Interviewer: A lysine on one helix of the target is met by both chains of our antibody Fv. The target is Doc toxin, the death on curing protein, from Cyclobacteriaceae.

Target sequence: MEVRFSEWAKICLKEIYDHYSEEASPEKATEIVNKIIDRAETLDNYPDRGRVEDDLISLGKGHRYLQEYHYKIIYKVDSEIVIVTDIFSNYQKPTKKPKRNK

Starting Fv: VH: QVQLVQSGAEVKKPGASVKVSCKGSGYDFDGPLLHWVRQAPGQRLEWIGEILTPLPYIKYNQKFKGRVTLTVDISASTAYMELSSLRSEDTAVYYCARAWFENGVSFFDIWGQGTLVTVSS VL: DVVMTQSPLSLPVTPGEPASISCRSSQSLVNDYGNTYLNWYLQKPGQSPQLLIYGASNRFSGVPDRFSGSGSGTDFTLKISRVEAEDVGVYYCMQNLELPYTFGQGTKVEIK

Structure prediction before any mutation:
């Protein structure tokens, strides 16, 4: 099963990289982002391993999440494709997710 | 101010490889996604792939399966597209393009000038 | 692959008159959240493509207001309210909702 990042999720990855590159180092930023991508790529064989994302149940799209560091990796399964739809910090308000994952 | 400048035209024989460079200036190259697009004579634009710099995220159009490689040298602010096992059908102008993001959608806001690759016997 | 179909493929125009270009996709370009992944580019003679419209209807910075985009789902339109000589070139619609990203055939606009 293919794992793909939405346009929004790709921007989230770049923002995470920029944050750690400025706050620590490019090497640390690369490490963190690689862990996030690797975590998401495990969904190619195990698409149902994530927990149901309760804050997005009203969308009815079957959103689930994995956690890596303090980030939630939000995804859904569409046909034979796993789509990562969002990546955000656990400190964000839950109500922002419906707008970002519309 | 912000520019993508590509390497010059290339003439290749069938079976060879070509490596096109794309140098960014006027912005931080470890920013938005970089895409590659080509246009054969008289044909529509065709998406080749994307690389999310500086991240290890690369996606290719399956049409080029196994023949295309995208890389980035961040210290040189330069992206590369290598296409191997060239065929006459690969004769095209090759573009790099920067993706930008606004209002929940993305688009190519900056394009390189294009690199003509001619494949002939 | 999502198929993008433009019409007309050739559009000779008289300066000062309106022009309209149609683009149709083989599937909806609206994501689950209501965002539309349809962009319009102009390739002037001898130049790289340049962005005109993103998200079906948003005019890119610096693009004249005589250009407008509309449509939803699978049917989209680019309009030029009063064509100028500098508007000649090939217009492409593009979808970036589904991989691979795909372009229409192009509509060649030229002065007659």
């Amino acid at each position: 099963m293919e794992v793909r990042f939405s346009e929004w999720a790709k921007i989230c990855l770049k923002e995470i990289y920029d944050h750690y590159s400025e706050e620590a180092s490019p090497e640390k930023a690369t490490e963190i982002v690689n862990k996030i991508i690797d975590r998401a790529e495990t969904l190619d064989n195990y698409p149902d391993r994530g927990r149901v994302e309760d804050d997005l149940i009203s969308l009815g799209k079957g959103h689930r999440y994995l956690q890596e560091y303090h980030y939630k990796i939000i995804y859904k399964v569409d046909s034979e494709i796993v789509i990562v739809t969002d990546i955000f910090s656990n400190y964000q308000k839950p109500t922002k997710k419906p707008k970002r994952n519309k | 101010q912000v520019q993508l400048v590509q390497s010059g035209a290339e003439v290749k024989k069938p079976g060879a490889s070509v490596k096109v460079s794309c140098k960014g200036s006027g912005y931080d190259f470890d920013g938005p996604l970089l895409h590659w697009v080509r246009q054969a004579p008289g044909q529509r634009l065709e998406w080749i792939g994307e690389i999310l710099t500086p991240l290890p995220y690369i996606k290719y159009n399956q049409k080029f399966k196994g023949r295309v490689t995208l890389t980035v040298d961040i210290s040189a602010s330069t992206a590369y597209m290598e296409l191997s096992s060239l065929r006459s059908e690969d004769t095209a102008v090759y573009y790099c393009a920067r993706a930008w993001f606004e209002n929940g959608v993305s688009f190519f806001d900056i394009w390189g000038q294009g690199t003509l690759v001619t494949v002939s016997s | 692959d999502v198929v993008m179909t433009q019409s007309p493929l050739s559009l000779p125009v008289t300066p000062g008159e309106p022009a309209s270009i149609s683009c149709r996709s083989s599937q909806s370009l609206v994501n689950d959240y209501g965002n539309t992944y349809l962009n319009w580019y102009l390739q002037k003679p001898g130049q790289s493509p340049q962005l005109l419209i993103y998200g079906a209807s948003n005019r890119f910075s610096g693009v004249p207001d005589r250009f407008s985009g509309s449509g939803s789902g699978t049917d989209f339109t680019l309009k030029i309210s009063r064509v100028e000589a500098e508007d000649v070139g090939v217009y492409y619609c593009m979808q970036n909702l589904e991989l691979p990203y795909t372009f229409g055939q192009g509509t060649k606009v030229e002065i007659k």

Numbering is sequential along each chain. Binder residues are marked VH or VL, and all others belong to the target. What surrounds that lysine?

Designer: All structures and binding effects here are computed predictions, not experimental measurements. The lysine, K10, forms a salt bridge with VH E50 and a hydrogen bond with VL Y101, while VH L33, VH L52 and VH Y57 lie against it.

Interviewer: What does VH P56->R do in CDR-H2?

Designer: It is predicted to bind more tightly and becomes the parent sequence, the basis for further mutations. Proline rests against helix residues N34 and I37. Arginine gives up I37 but adds a backbone hydrogen bond to N34 and a salt bridge with D38, which probably explain the gain.

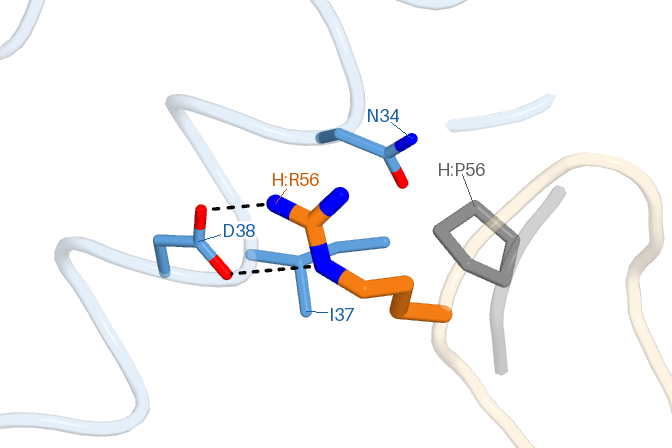
VH P56->R near N34, I37 and D38, with the old side chain gray, the new one orange and target residues blue. Throughout, dashed lines are the polar contacts of just the one model drawn; the text goes by what most predictions agree on, which may be fewer bonds.

Interviewer: And VH P32->N, in CDR-H1?

Designer: This design is also predicted to bind more tightly, and it is carried forward. Proline only grazes K14, whereas asparagine hydrogen-bonds to it, a plausible benefit. Elsewhere, VH K59 gains a salt bridge with E41, and VH Y57 loses its hydrogen bond to the F5 backbone.

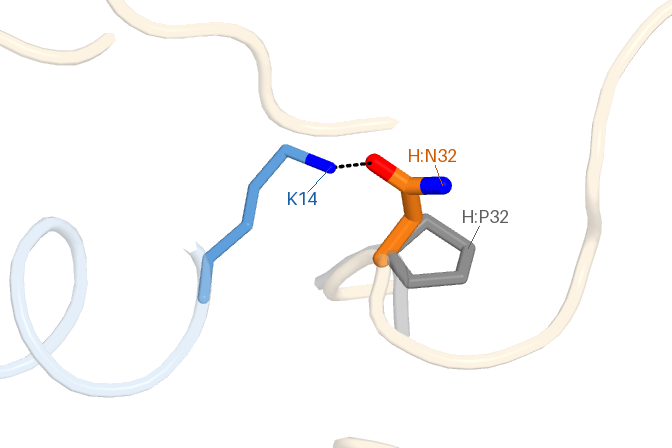
VH P32->N beside K14.

Interviewer: What about VL N35->Y, in CDR-L1?

Designer: Predicted binding is about the same, so the parent sequence stands. Asparagine has no lasting contact and tyrosine reaches W8, but the added aromatic packing brings no evident advantage.

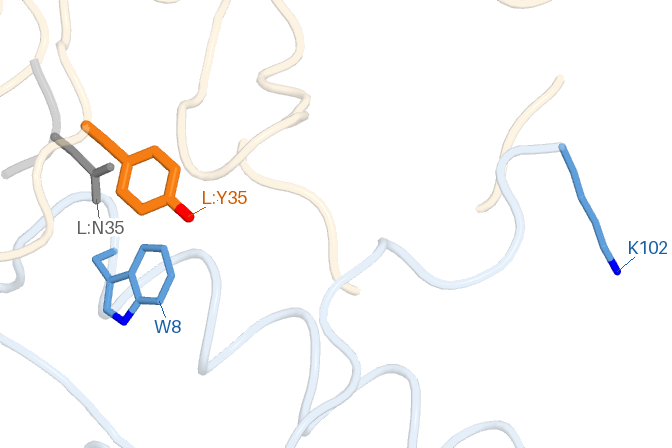
VL N35->Y with W8 and K102.

Interviewer: How does VH R56->Y/VL D32->Y fare?

Designer: The pair is predicted to bind more weakly and is dropped. VH Y56 still touches N34 but lacks the hydrogen bond and the D38 salt bridge. VL Y32 trades salt bridges with K61 and K76 for packing against K102. VH P54 and VH L55 also lose Y17. Lost charge pairing is a likely cause, though this design cannot divide the blame.

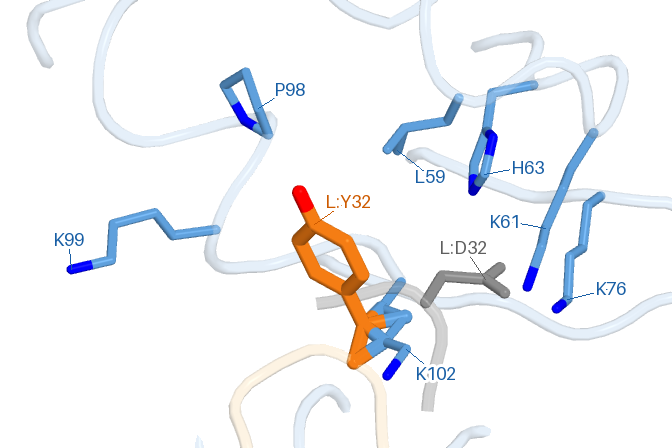
VL D32->Y among K61, K76 and K102.

Interviewer: And VH Y57->W/VL L99->K?

Designer: That design is predicted to bind far more weakly and is set aside. In the parent sequence, VH Y57 lies against F5 and K10, and VL L99, in CDR-L3, against R4. The variant has no reliable modelled pose, so crowding by tryptophan and repulsion between lysine and R4 are only guesses.

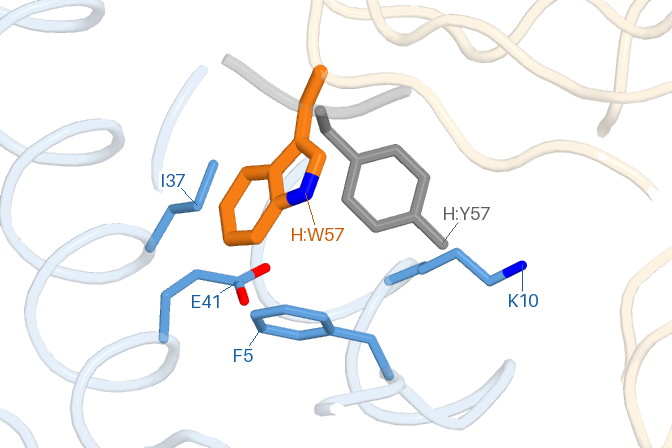
VH Y57->W laid onto the parent sequence's pose, near F5 and K10.

Interviewer: What happens with VH R56->Q?

Designer: It is predicted to bind more weakly, so arginine stays. Glutamine touches N34 without the backbone hydrogen bond or the D38 salt bridge, and VH L55 loses I37. This single mutation supports the value of a positive charge here.

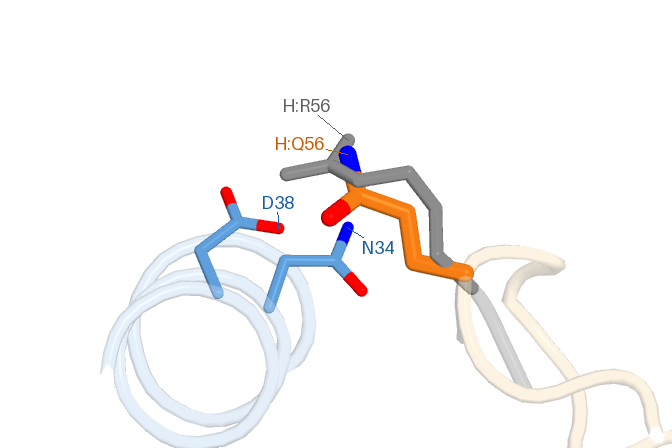
VH R56->Q beside N34 and D38.

Interviewer: What about VL Y33->S, in CDR-L1?

Designer: With serine, the Fv is predicted to bind more tightly, giving a new parent sequence. Tyrosine leans on loop residues R100 and N101, while serine holds no stable contact, and VH L55 loses I37. These losses do not explain the gain.

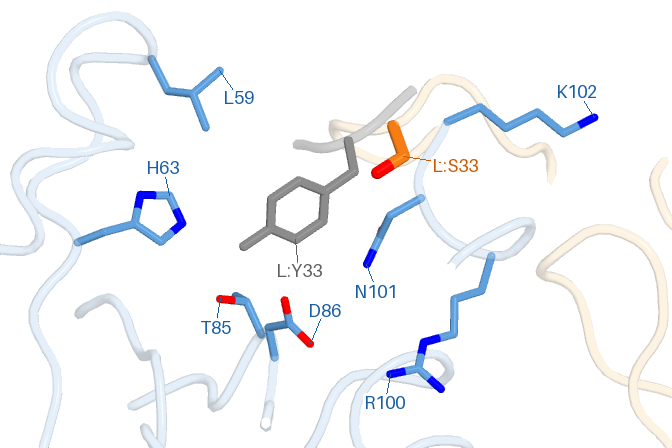
VL Y33->S near R100, N101 and K102.

Interviewer: And VH L52->F/VH Y57->R?

Designer: Together they are predicted to bind far more weakly, and neither is kept. The original leucine contacts L13, and the tyrosine F5 and K10. No dependable pose emerges to show what replaces those contacts. Both designs that replace VH Y57 fare badly, but each carries a second mutation.

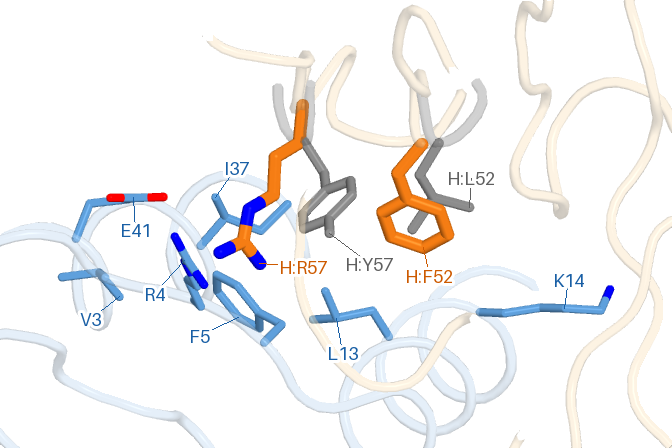
VH L52->F/VH Y57->R laid onto the parent sequence's pose, near F5, L13 and K14.

Interviewer: What does VH L33->F do in CDR-H1?

Designer: It is predicted to bind more tightly and joins the parent sequence. Both side chains meet K10, but the ring may cover the lysine's hydrocarbon stem better. VH F101 also gains contact with K10 and VH L55 with N34, while VH P54 leaves Y17.

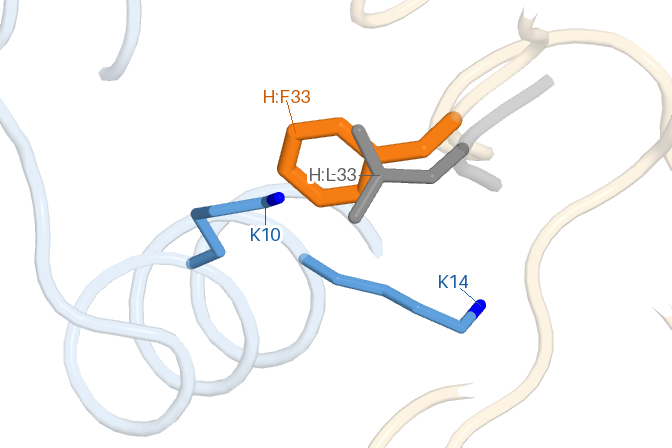
VH L33->F with K10 and K14.

Interviewer: How about VH K59->Y, in CDR-H2?

Designer: Predicted binding hardly changes, and lysine remains. Tyrosine keeps the hydrogen bond to the V3 backbone, packs along strand residues V3 and R4, and replaces the E41 salt bridge with a hydrogen bond. VH Y57 also reaches L13. Extra packing may offset the lost charge pair.

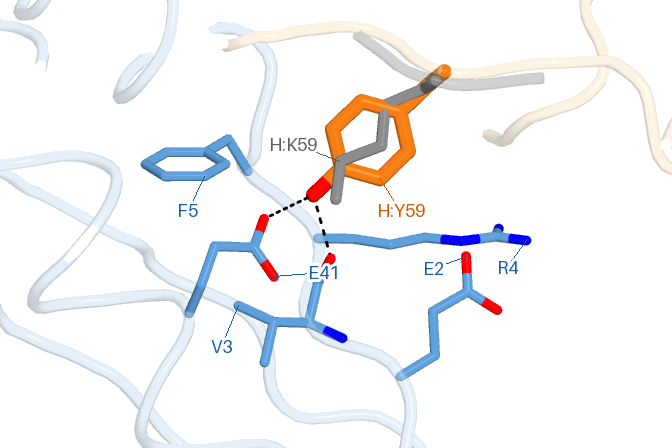
VH K59->Y beside V3, R4 and E41.

Interviewer: And VH G31->M, in CDR-H1?

Designer: This one is predicted to bind far more weakly and is discarded. Glycine just brushes K14, Y17 and D18. Methionine presses against K14 and Y17, but the hydrogen bond from VH N32 to K14 disappears, as does packing of VH L52 on L13 and VH L55 on Y17. Despite some new contacts nearby, the bulk seems to displace its neighbours.

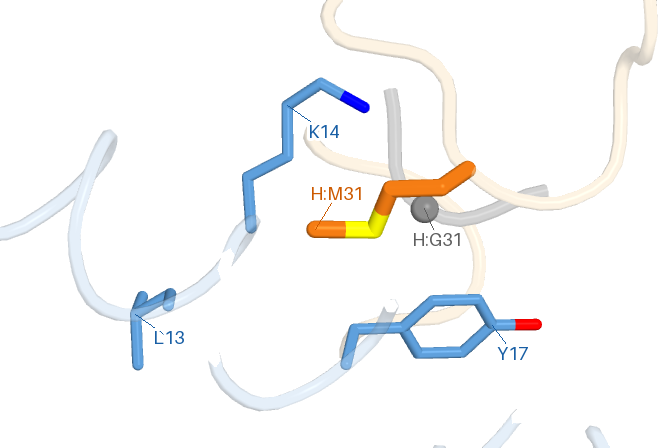
VH G31->M near L13, K14 and Y17.

Interviewer: What comes of VH L55->G, in CDR-H2?

Designer: It is predicted to bind more weakly, so leucine is retained. Leucine spans Y17, T30, V33 and N34, and glycine keeps none of them. VH D30 and VH P54 pick up contacts, but VH L52 loses L13, and backbone hydrogen bonds to N34 and R4 vanish. Lost packing or a looser loop could be responsible.

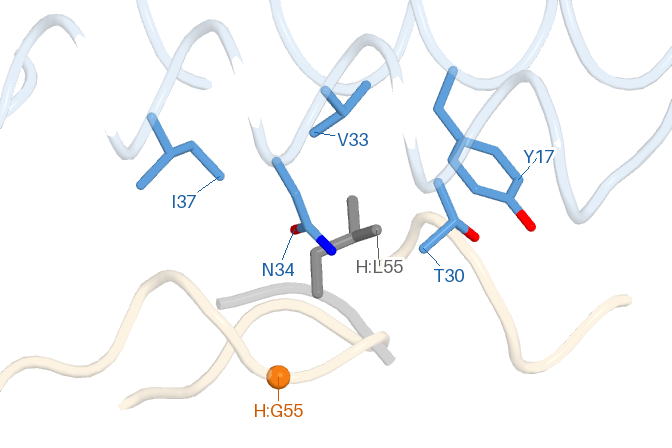
VH L55->G among Y17, T30, V33 and N34.

Interviewer: And VH L55->S/VL T36->N?

Designer: The design is predicted to bind about as tightly as the parent sequence, which stays. Serine only skims V33, N34 and I37, while VH P54 regains Y17. Neither residue at VL position 36 makes a lasting contact. Unless that mutation compensates, leucine's packing looks dispensable, pointing to flexibility as glycine's problem.

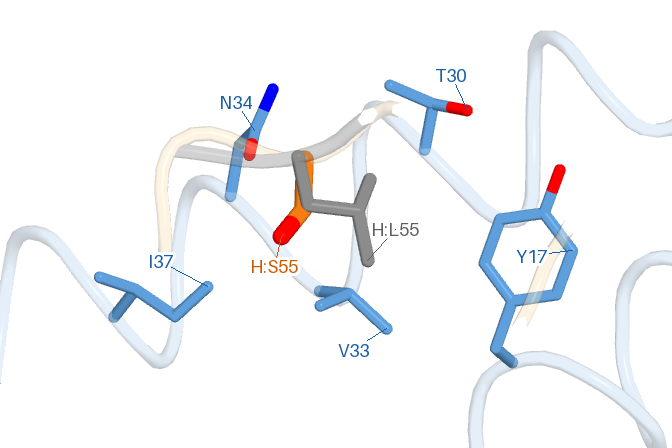
VH L55->S with Y17, V33, N34 and I37.

Interviewer: What about VL S33->G?

Designer: Little change in binding is predicted, and serine is kept. Serine lightly brushes K99 and K102, and glycine only K102, so the hydroxyl appears to contribute little.

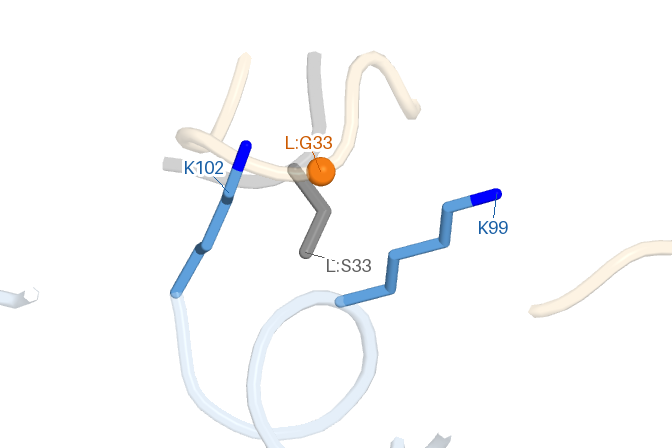
VL S33->G near K99 and K102.

Interviewer: How does VH P54->G/VH A99->L fare?

Designer: It is predicted to bind more tightly, and both mutations are adopted. Neither original residue has a steady contact. The glycine, in CDR-H2, now grazes T30, and the leucine, in CDR-H3, just reaches E7 and K10. VL D32 gains packing on K61 and VL Y101 on E7, while VH Y57 loses K10. The loops may settle better, but neither mutation can be credited alone.

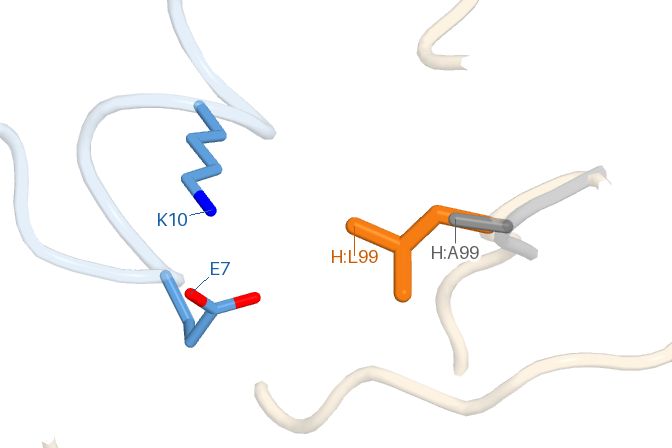
VH A99->L beside E7 and K10.

Interviewer: Which design ranks highest overall?

Designer: That one, which is predicted to bind far more tightly than the start. It carries VH P32->N/VH L33->F/VH P54->G/VH P56->R/VH A99->L/VL Y33->S.

Final sequence: VH: QVQLVQSGAEVKKPGASVKVSCKGSGYDFDGNFLHWVRQAPGQRLEWIGEILTGLRYIKYNQKFKGRVTLTVDISASTAYMELSSLRSEDTAVYYCARLWFENGVSFFDIWGQGTLVTVSS VL: DVVMTQSPLSLPVTPGEPASISCRSSQSLVNDSGNTYLNWYLQKPGQSPQLLIYGASNRFSGVPDRFSGSGSGTDFTLKISRVEAEDVGVYYCMQNLELPYTFGQGTKVEIK

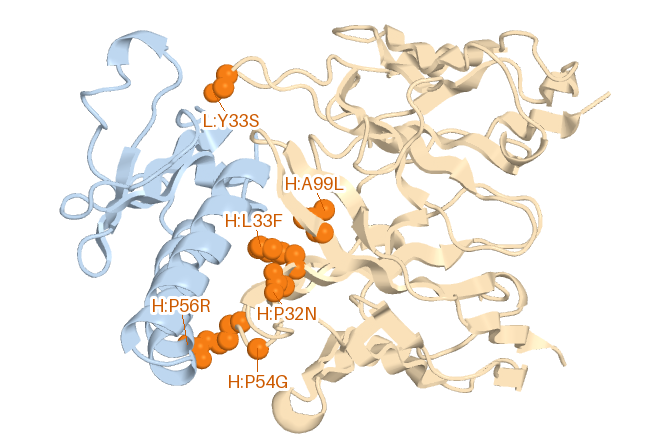
The whole final complex, with the target pale blue, the binder pale orange and side chains that differ from the start as orange spheres.

Interviewer: What does this target want from a binder?

Designer: The predictions favor aromatic packing and polar partners around its helix lysines. VH F33, VH F101, VH E50 and VL Y101 surround K10, while VH W100 and VH N32 meet K14. Nearby, VH S106 and VL Y101 hydrogen-bond to E7.

Further out, they favor complementary charge, most clearly VH R56 against D38, and probably VL D32 against K61 and K76. VH position 59 accepts lysine or tyrosine opposite E41, and VL position 33 does better small.

They argue against bulk at VH position 31 and glycine at VH position 55. Keeping VH L52, VH Y57 and VL L99 also looks prudent, although that evidence comes only from paired mutations.